# Holding a CheY-like protein: a helix, a loop and the chemistry between them

The target is a CheY-like chemotaxis protein from Burkholderiales.

Target sequence: MGTLKLPNKYDPTRLLLVDDEPEYIYWLIDYINSKGLEVALATNVAEAIAAADKTQFRGYIIDLNIPIGAWKPAFSVSKDLYEKYKGFYAIKYVRTQGNIGKNVIAYSAHYNGEIKSEIGTLYCNYIAKGRAEEFKTGINEILTRPLPEKFQLGSTREKVTVKKAPKKSIAVKP

The starting binder, a minibinder of 65 residues: GPTIPDLNDAEYDAFMEAIKAFLAARGLTLDSDLSEMEEEDLEEYIDFMTNFLVEQGRERERREQ

Backbone model:
């Protein structure tokens, strides 16, 4: 059974892209690179979770229609939707890593009422596959989000790791 | 304390209080090995984390609008 780990670092220079269709993926990577970002690539849920366990990315673009991979689900969801669109497992997992904004994006050729409802429940943005202008808009929205205060130039906040029972605020509260 | 980069100090404090309360209700602490949780408890943990963090994102958006 897998475990949930909070990442102990943040990488403002990379996006996690989860997609199992390599031919289509290269223009996505090229566009992201043109905006000054690097791409971490995963092709299934297991790889996405492994990547998310190592670092928090600036943003997450997760294809809904991907294989589960070698991941043994650590949790079940009572929605048949997750059986068809396994990318929702990865999205839900990265939410538990402390990603609270719309820098988590569902990326899908399919968009029905059930998918729309779950995207709303998970507070994600949506990018339609094959719609280059929507992809560009989604990337630009990620880039316009302010960096977390702990990673902004001139921040005085203490950097901490997410491990073992740490104290609350170390650097900024008496 | 654990760092969760996307949270500000107030959000982080609220999150840590909430997660500690959730764990304590199950006889657990932040030092516990969460990989040893029963499947139902782990599902509840994932749902708790997901819902809490989504609501913090919605709350932040409301403040910034």
């Amino acid at each position: 059974m897998g475990t949930l780990k909070l990442p102990n670092k943040y990488d403002p220079t990379r996006l996690l892209l989860v997609d199992d269709e390599p031919e289509y993926i290269y223009w996505l990577i090229d566009y992201i690179n043109s905006k000054g970002l690097e791409v971490a690539l995963a092709t299934n849920v297991a790889e996405a979770i492994a990547a998310a366990d190592k670092t928090q990315f600036r943003g997450y673009i997760i294809d809904l229609n991907i294989p589960i991979g070698a991941w043994k689900p650590a949790f079940s969801v009572s929605k048949d939707l997750y059986e068809k669109y396994k990318g929702f497992y990865a999205i839900k997992y990265v939410r538990t890593q402390g990603n609270i904004g719309k820098n988590v994006i569902a990326y899908s050729a399919h968009y029905n009422g059930e998918i729309k409802s779950e995207i709303g429940t998970l507070y994600c943005n949506y990018i339609a596959k094959g719609r280059a202008e929507e992809f560009k808009t989604g990337i630009n929205e990620i880039l316009t989000r302010p960096l977390p205060e702990k990673f902004q130039l001139g921040s005085t906040r203490e950097k901490v790791t997410v491990k073992k029972a740490p104290k609350k605020s170390i650097a900024v509260k008496p | 304390g654990p760092t969760i980069p996307d949270l500000n100090d107030a959000e982080y404090d609220a999150f840590m209080e909430a997660i500690k309360a959730f764990l304590a209700a199950r006889g657990l602490t932040l030092d516990s090995d969460l990989s040893e949780m029963e499947e139902e408890d782990l599902e509840e943990y994932i749902d708790f984390m997901t819902n809490f963090l989504v609501e913090q994102g919605r709350e932040r958006e409301r403040r910034e609008q």

No one has measured binding for this document; every structure and every effect described here is computed.

## The binder's first loop and its second helix

The first variant carries two substitutions, proline 5 to serine and methionine 49 to glycine. Pro5 sits in the binder's opening loop, against the target's Tyr10, Gln56, Pro148 and Phe151. Met49 is on the binder's second helix and rests on the target's Thr96. Should proline 5 to serine and methionine 49 to glycine be adopted together, the target is predicted to be held more weakly. The starting design stays the current lead. The model does not place either new residue reliably, so there are no new contacts to read. A likely reason is that both changes give up nonpolar surface, though the pair cannot tell us which loss matters more.

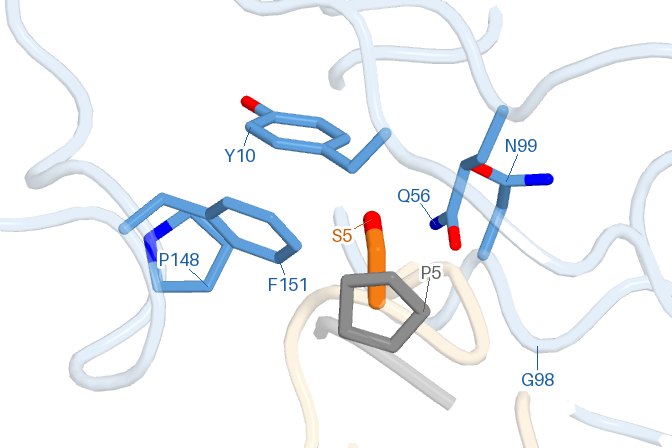
Proline 5 to serine, laid onto the earlier design's pose, with the old side chain in gray, the new one in orange and target residues including Tyr10, Gln56, Pro148 and Phe151 in blue. Only one of the repeated predictions is pictured each time, with dashes for its possible hydrogen bonds; the discussion ignores those that don't recur across predictions.

Next, leucine 42 to isoleucine comes with glutamate 61 to glutamine. Both positions are on the second helix: Leu42 lies against the target's Ala74, and Glu61 hydrogen-bonds to the target's Tyr123. Carrying these two substitutions, the binder is predicted to bind about as well as the current lead, and they are not carried forward. Ile42 now meets the target's Met1, while Gln61 keeps the hydrogen bond to Tyr123 and also rests against that ring. Elsewhere, the binder's Glu43 picks up the target's Phe75, and its Val54 loses Arg95. The even result probably reflects how mild the swaps are: one nonpolar side chain for another of the same size, and one hydrogen-bonding group for another.

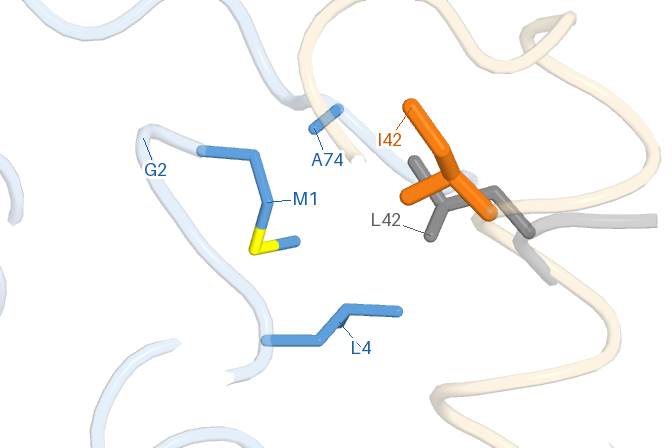
Leucine 42 to isoleucine, shown with the target's Met1, Gly2, Leu4 and Ala74.

## Around the target's Lys92 and Arg95

This variant combines glycine 1 to tryptophan with threonine 50 to glutamate. Gly1, at the very start of the binder, has no steady contact with the target. Thr50, midway along the second helix, lies on the target's Lys92. Together, glycine 1 to tryptophan and threonine 50 to glutamate appear detrimental to predicted binding, so the current lead is unchanged. Neither new side chain is placed reliably. On charge alone, a glutamate near Lys92 might look attractive, so the contacts leave this result unexplained, and the tryptophan may share the blame.

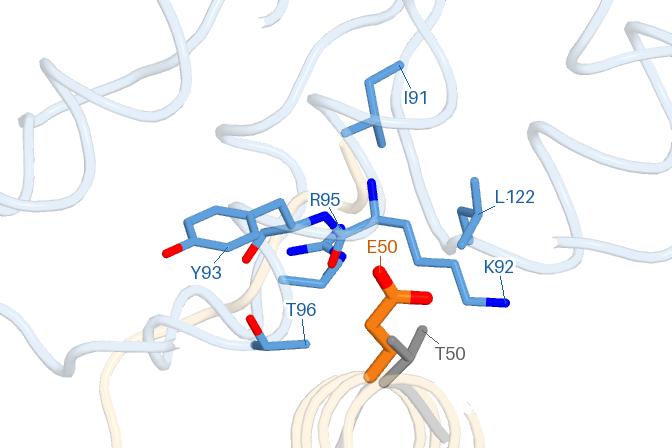
Threonine 50 to glutamate, laid onto the earlier design's pose, near target residues including Lys92, Arg95 and Thr96.

The same position returns, this time alone: threonine 50 to valine, again starting from a residue that rests on the target's Lys92. Per the model, threonine 50 to valine probably enhances recognition of the target, and by a large margin. It becomes the current lead. Val50 touches both Lys92 and Arg95. The whole pose shifts a little, and the binder's Glu43 now contacts the target's Val77 and hydrogen-bonds to Ser78, both to its side chain and to its backbone. Val54 gives up Arg95. Valine is about the size of threonine but has no hydroxyl group, so it probably sits more comfortably against the carbon-rich stretches of Lys92 and Arg95.

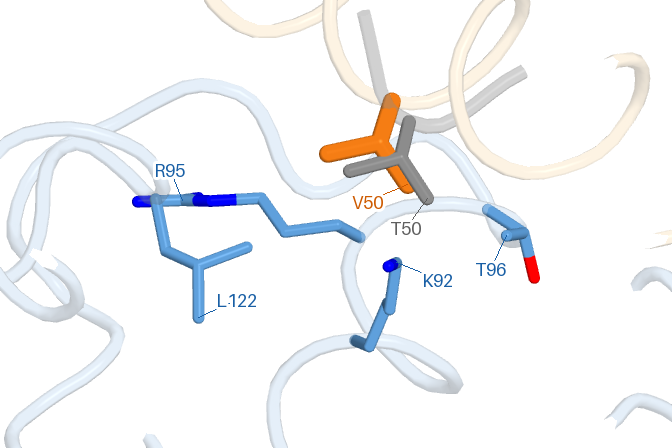
Threonine 50 to valine, with the target's Lys92, Arg95, Thr96 and Leu122.

## The tip of the loop and the far end of the helix

Now proline 2 to valine is paired with glycine 57 to leucine. Pro2, in the opening loop, makes only a marginal contact with the target's Lys150. Gly57, late in the second helix, is just within reach of the target's Ile100 and Tyr123. A quick pass on proline 2 to valine with glycine 57 to leucine: the pair seems binding-neutral in the prediction. The current lead stays in place. Val2 settles against the target's Pro7 and Asn8, Leu57 finds no steady partner, and the binder adopts a different pose. One plausible reading is that the modest nonpolar contact gained at position 2 is offset by what changes elsewhere.

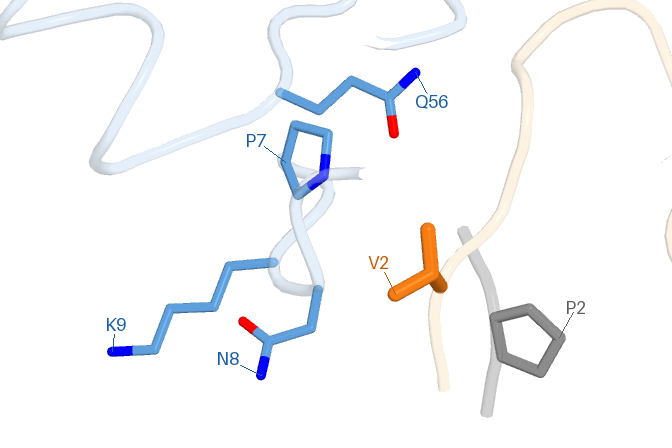
Proline 2 to valine, with the old binder laid onto the new pose, beside the target's Pro7, Asn8, Lys9 and Gln56.

The following variant has threonine 3 to serine and aspartate 31 to glutamate. Thr3, in the opening loop, lightly grazes the target's Pro7 and Lys150; Asp31, in the loop before the second helix, has no steady contact with the target. Threonine 3 to serine with aspartate 31 to glutamate — predicted call: better. Both substitutions are carried into the current lead. Yet Ser3 only grazes the target's Asn8, and Glu31 still touches nothing steadily. The contacts do not explain the gain, and nothing here separates the two changes.

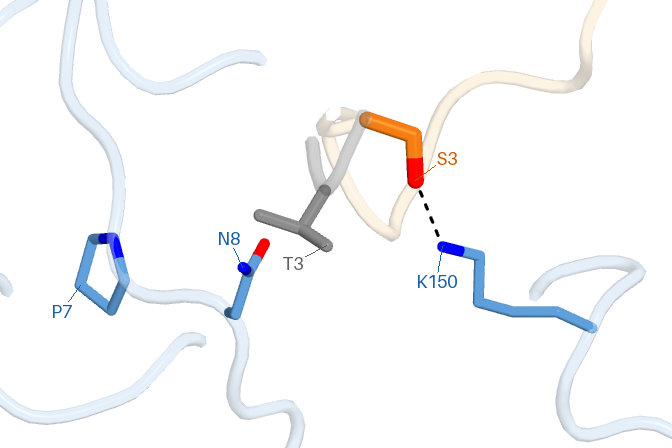
Threonine 3 to serine, with the target's Pro7, Asn8 and Lys150.

Aspartate 6 to valine now joins valine 50 to tyrosine. The side chain of Asp6, in the opening loop, hydrogen-bonds to the backbone of the target's Ile100, while Val50 lies against the target's Arg95. Should both substitutions be adopted, the target is predicted to be held far more weakly, so the current lead stands. Neither new residue has a dependable position in the model. Valine's side chain cannot make the hydrogen bond that aspartate made, and tyrosine is much bulkier than valine; either could be responsible.

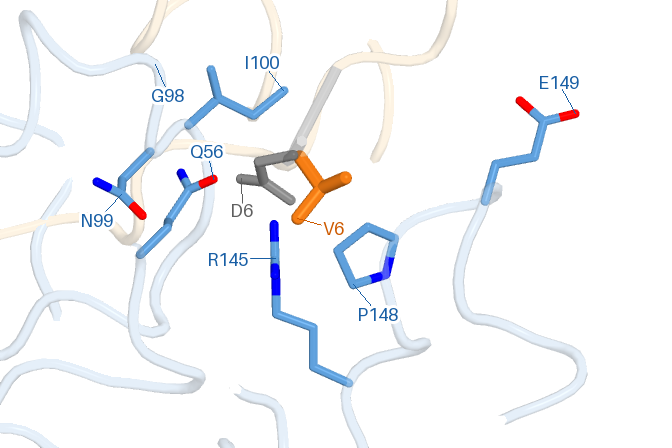
Aspartate 6 to valine, laid onto the earlier design's pose, near target residues including Gln56, Ile100, Arg145 and Pro148.

## The serine loop and the proline contact

Here leucine 7 to valine accompanies glutamate 43 to aspartate. Leu7, in the opening loop, covers the target's Ile100. Glu43, near the start of the second helix, touches the target's Ser76, Val77 and Ser78, with its side chain hydrogen-bonded to Ser78. Carrying these two substitutions, the binder is predicted to bind far worse than the current lead, which is kept. In a different pose, Val7 meets the target's Pro148 and Phe151, and Asp43 forms a salt bridge with the target's Lys92. Aspartate is one carbon shorter than glutamate, so it may be unable to keep the contact with Ser78, and the new salt bridge does not make up the difference.

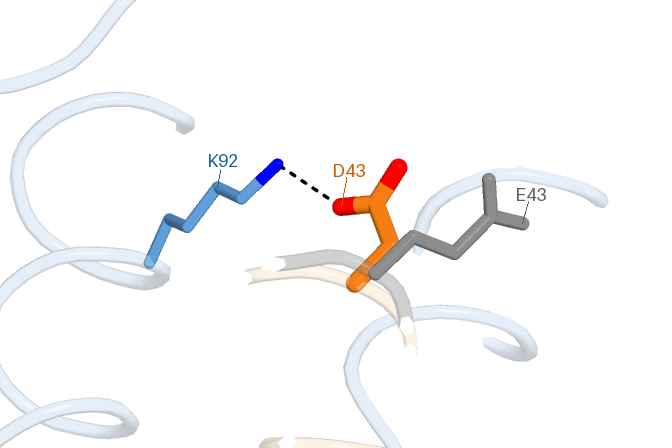
Glutamate 43 to aspartate, with the old binder laid onto the new pose, beside the target's Lys92.

Proline 5 to serine comes back, now with glycine 57 to arginine. In the current lead, Pro5 lies on the target's Tyr10 and Gln56, and the backbone of Gly57 hydrogen-bonds to the target's Tyr123. Proline 5 to serine with glycine 57 to arginine appears strongly detrimental to predicted binding, and neither is kept. The model gives no reliable placement for the new residues. Serine is smaller and more polar than proline, which may weaken the contact with Tyr10, but the arginine could matter as much.

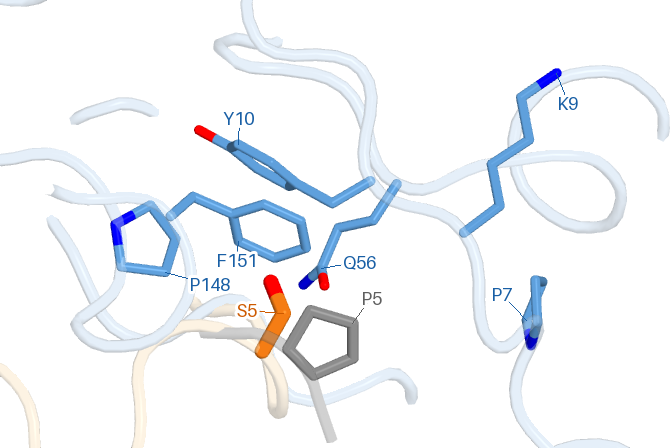
Proline 5 to serine, laid onto the earlier design's pose, near target residues including Tyr10, Gln56, Pro148 and Phe151.

The next variant puts proline 5 to leucine together with glutamate 39 to threonine. Pro5 starts from the same contacts with Tyr10 and Gln56, and Glu39, at the beginning of the second helix, makes slight contact with the target's Ser76. Per the model, this pair probably impairs recognition of the target, and the current lead remains. Leu5 still covers Tyr10 and Gln56, Thr39 still only brushes Ser76, and after a small shift in pose the binder's Asp6 gains contact with Ile100. With its contacts so well preserved, the loss is not explained by what touches what. Leucine is more flexible than proline, which may be part of it.

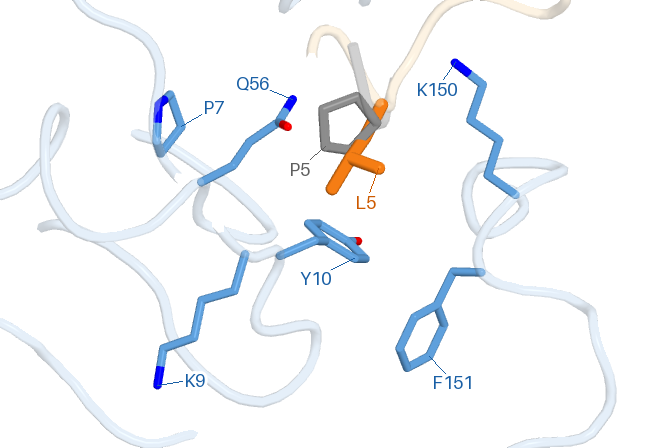
Proline 5 to leucine, near target residues including Tyr10, Gln56, Lys150 and Phe151.

Aspartate 6 to leucine and glutamate 43 to phenylalanine change two hydrogen-bonding residues at once: Asp6 bonds to the backbone of the target's Ile100, and Glu43 to Ser78, while also touching Ser76 and Val77. A quick pass on aspartate 6 to leucine with glutamate 43 to phenylalanine: the pair seems to hurt predicted binding badly. The current lead is retained. Leu6 spreads over the target's Tyr10, Gln56, Gly98, Asn99 and Pro148, and Phe43 over Ala74, Phe75 and Ser76. Meanwhile the binder's Leu42 loses Phe75, and its Ile46 loses Lys92 and Thr96. The added nonpolar contact probably fails to repay the lost hydrogen bonds.

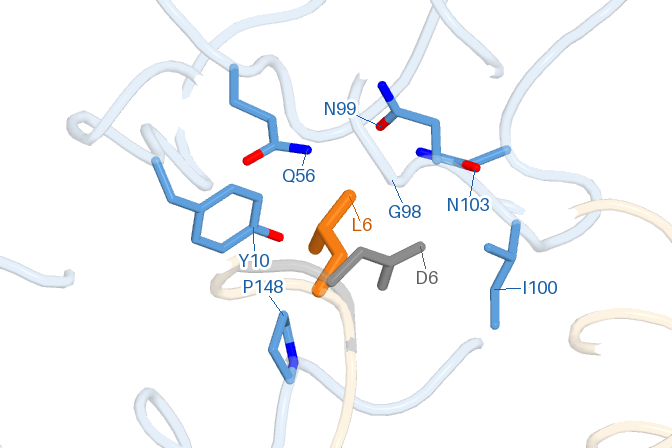
Aspartate 6 to leucine, near target residues including Tyr10, Gln56, Asn99, Ile100 and Pro148.

Glutamate 43 to tyrosine is then tried with glutamate 61 to tryptophan. Glu43 holds Ser78 as before, and Glu61, toward the end of the second helix, hydrogen-bonds to the target's Tyr123. Glutamate 43 to tyrosine with glutamate 61 to tryptophan — predicted call: much worse. Neither is carried forward, and neither aromatic side chain is placed with confidence. Both changes replace a compact negative charge with a large neutral ring, which probably suits these polar contacts poorly.

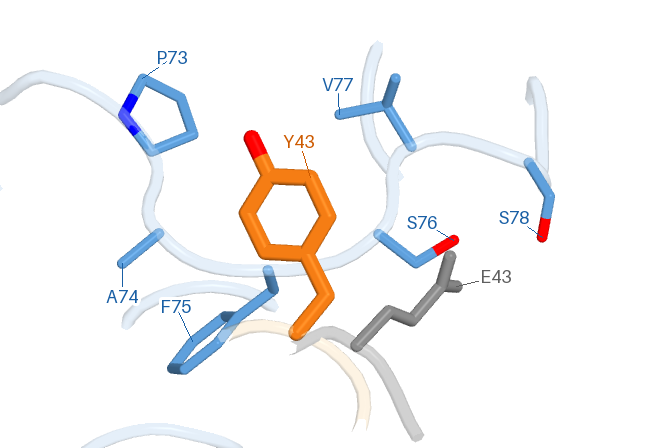
Glutamate 43 to tyrosine, near target residues including Phe75, Ser76, Val77 and Ser78.

## The two loops beside the target's first residues

In this variant, proline 5 to tyrosine comes with leucine 34 to methionine. Pro5 lies on the target's Tyr10 and Gln56; Leu34, in the loop before the second helix, has no steady contact with the target. Should both substitutions be adopted, the target is predicted to be held far more weakly, and the current lead stays. The contacts at the new residues actually grow. Tyr5 touches Tyr10, Gln56, Pro148 and Phe151, and its side chain hydrogen-bonds to the backbone of the target's Pro7. Met34 reaches the target's Thr3 and Leu4, with a backbone hydrogen bond to Gly2. The binder's Pro2 also gains backbone hydrogen bonds to Ile100 and Gly101, and touches Asn103. But the pose shifts: Asp6 loses its bond to Ile100, Leu42 loses Phe75, and Glu43 loses Val77. A bulky tyrosine may simply displace the better contacts around it.

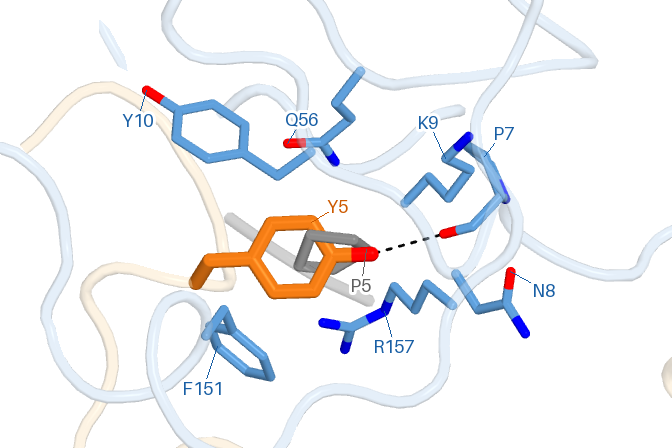
Proline 5 to tyrosine, near target residues including Pro7, Tyr10, Gln56 and Phe151.

Leucine 34 to proline is next, with glutamate 39 to phenylalanine. Leu34 again starts without a steady partner, and Glu39 with its slight contact to Ser76. Carrying the two, the binder is predicted to bind far worse than the current lead, so both are dropped. Pro34 touches the target's Met1, Phe39 still only skims Ser76, and the binder's Pro5 and Tyr45 gain Phe151 and Met1. The contacts do not account for so large a loss.

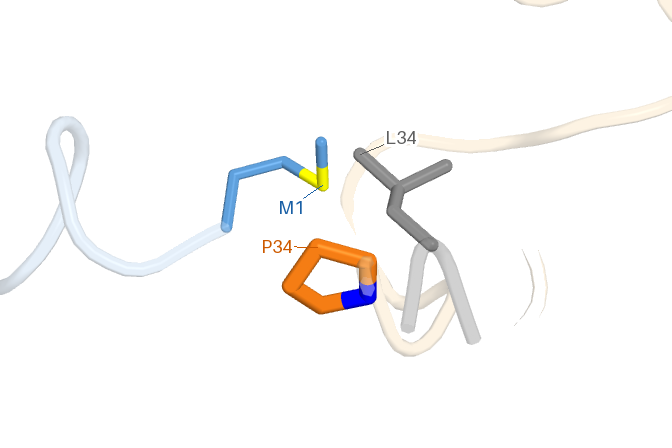
Leucine 34 to proline, with the target's Met1.

## Around the target's Ile100, and back to the helix

Aspartate 6 to glycine now pairs with glutamine 56 to methionine. The side chain of Asp6 hydrogen-bonds to the backbone of the target's Ile100; the binder's Gln56, late in the second helix, is only marginally in contact with that same Ile100. Aspartate 6 to glycine with glutamine 56 to methionine appears beneficial to predicted binding, and the pair joins the current lead. The backbone of Gly6 now hydrogen-bonds to the target's own Gln56, and Met56 rests squarely on Ile100. The binder's Glu61 loses its bond to Tyr123. A nonpolar methionine probably suits Ile100 better than a polar glutamine does, but the glycine may contribute too.

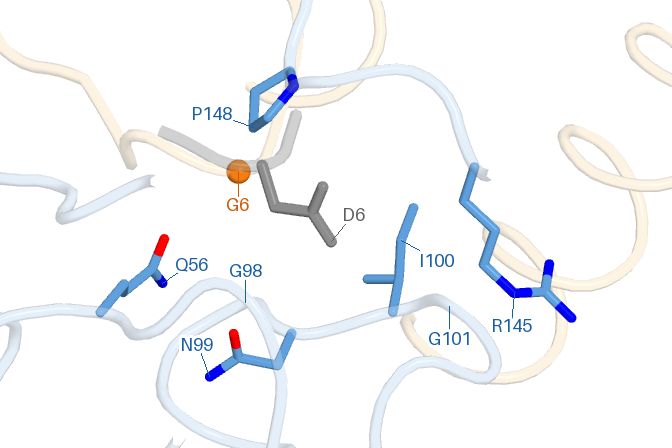
Aspartate 6 to glycine, near target residues including Gln56, Asn99, Ile100 and Arg145.

Glutamate 43 to aspartate returns, this time with aspartate 47 to tyrosine. Glu43 touches the target's Val77 and hydrogen-bonds to Ser78, and Asp47, one turn further along the helix, forms a salt bridge with the target's Lys92. Per the model, this pair probably impairs recognition of the target severely, and the current lead is kept. Asp43 now hydrogen-bonds to Ser76 instead, and Tyr47 has no steady contact. Met49 gains Thr96, Val50 trades Arg95 for Lys92, and Leu42 loses Phe75. Losing a negative charge beside Lys92 is a likely cost, with the shorter side chain at 43 a possible second one.

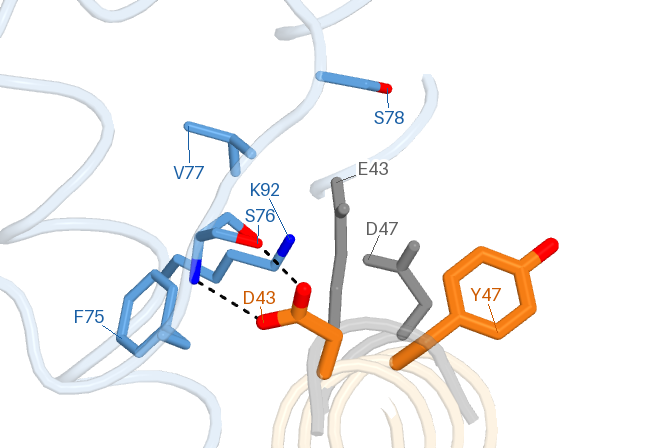
Glutamate 43 to aspartate and aspartate 47 to tyrosine, with the target's Phe75, Ser76, Val77, Ser78 and Lys92.

## The design that stands

The best design overall carries serine 3, glycine 6, glutamate 31, valine 50 and methionine 56, and is predicted to bind far better than the starting binder.

Final sequence: GPSIPGLNDAEYDAFMEAIKAFLAARGLTLESDLSEMEEEDLEEYIDFMVNFLVEMGRERERREQ

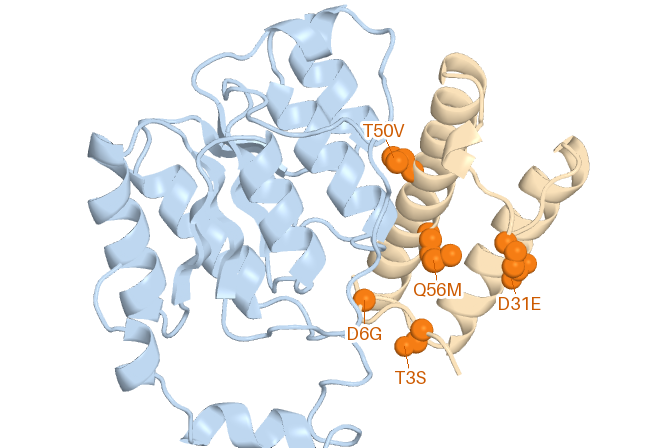
The whole final complex, with the target in pale blue, the binder in pale orange, and the side chains that differ from the start as orange spheres.

## What this target wants from a binder

The predictions favor a second helix that mixes nonpolar and acidic side chains. Position 50 gives the clearest lesson, because valine was tested there alone: a small, nonpolar side chain suits the ground between the target's Lys92 and Arg95. Glutamate and tyrosine there both came with losses, though each had a companion.

Close by, the predictions favor glutamate at 43, facing Ser78, and aspartate at 47, facing Lys92. Aspartate, phenylalanine and tyrosine at 43 all fared much worse, always alongside another change; position 47 was tested only once, also in a pair. Around Ile100, nonpolar side chains look right, with leucine at 7 and methionine at 56.

In the opening loop, proline at 5 is the safest choice: serine, leucine and tyrosine all accompanied losses, again never alone. At 6, glycine came with a gain, while valine and leucine came with large losses. Some places are more forgiving. Isoleucine at 42 with glutamine at 61, and valine at 2 with leucine at 57, changed little.

What to avoid, as far as the predictions go, is bulk at 50, shortening or neutralizing the acid at 43, and judging a design by how much it touches. Several variants gained contacts and were still predicted to bind far worse.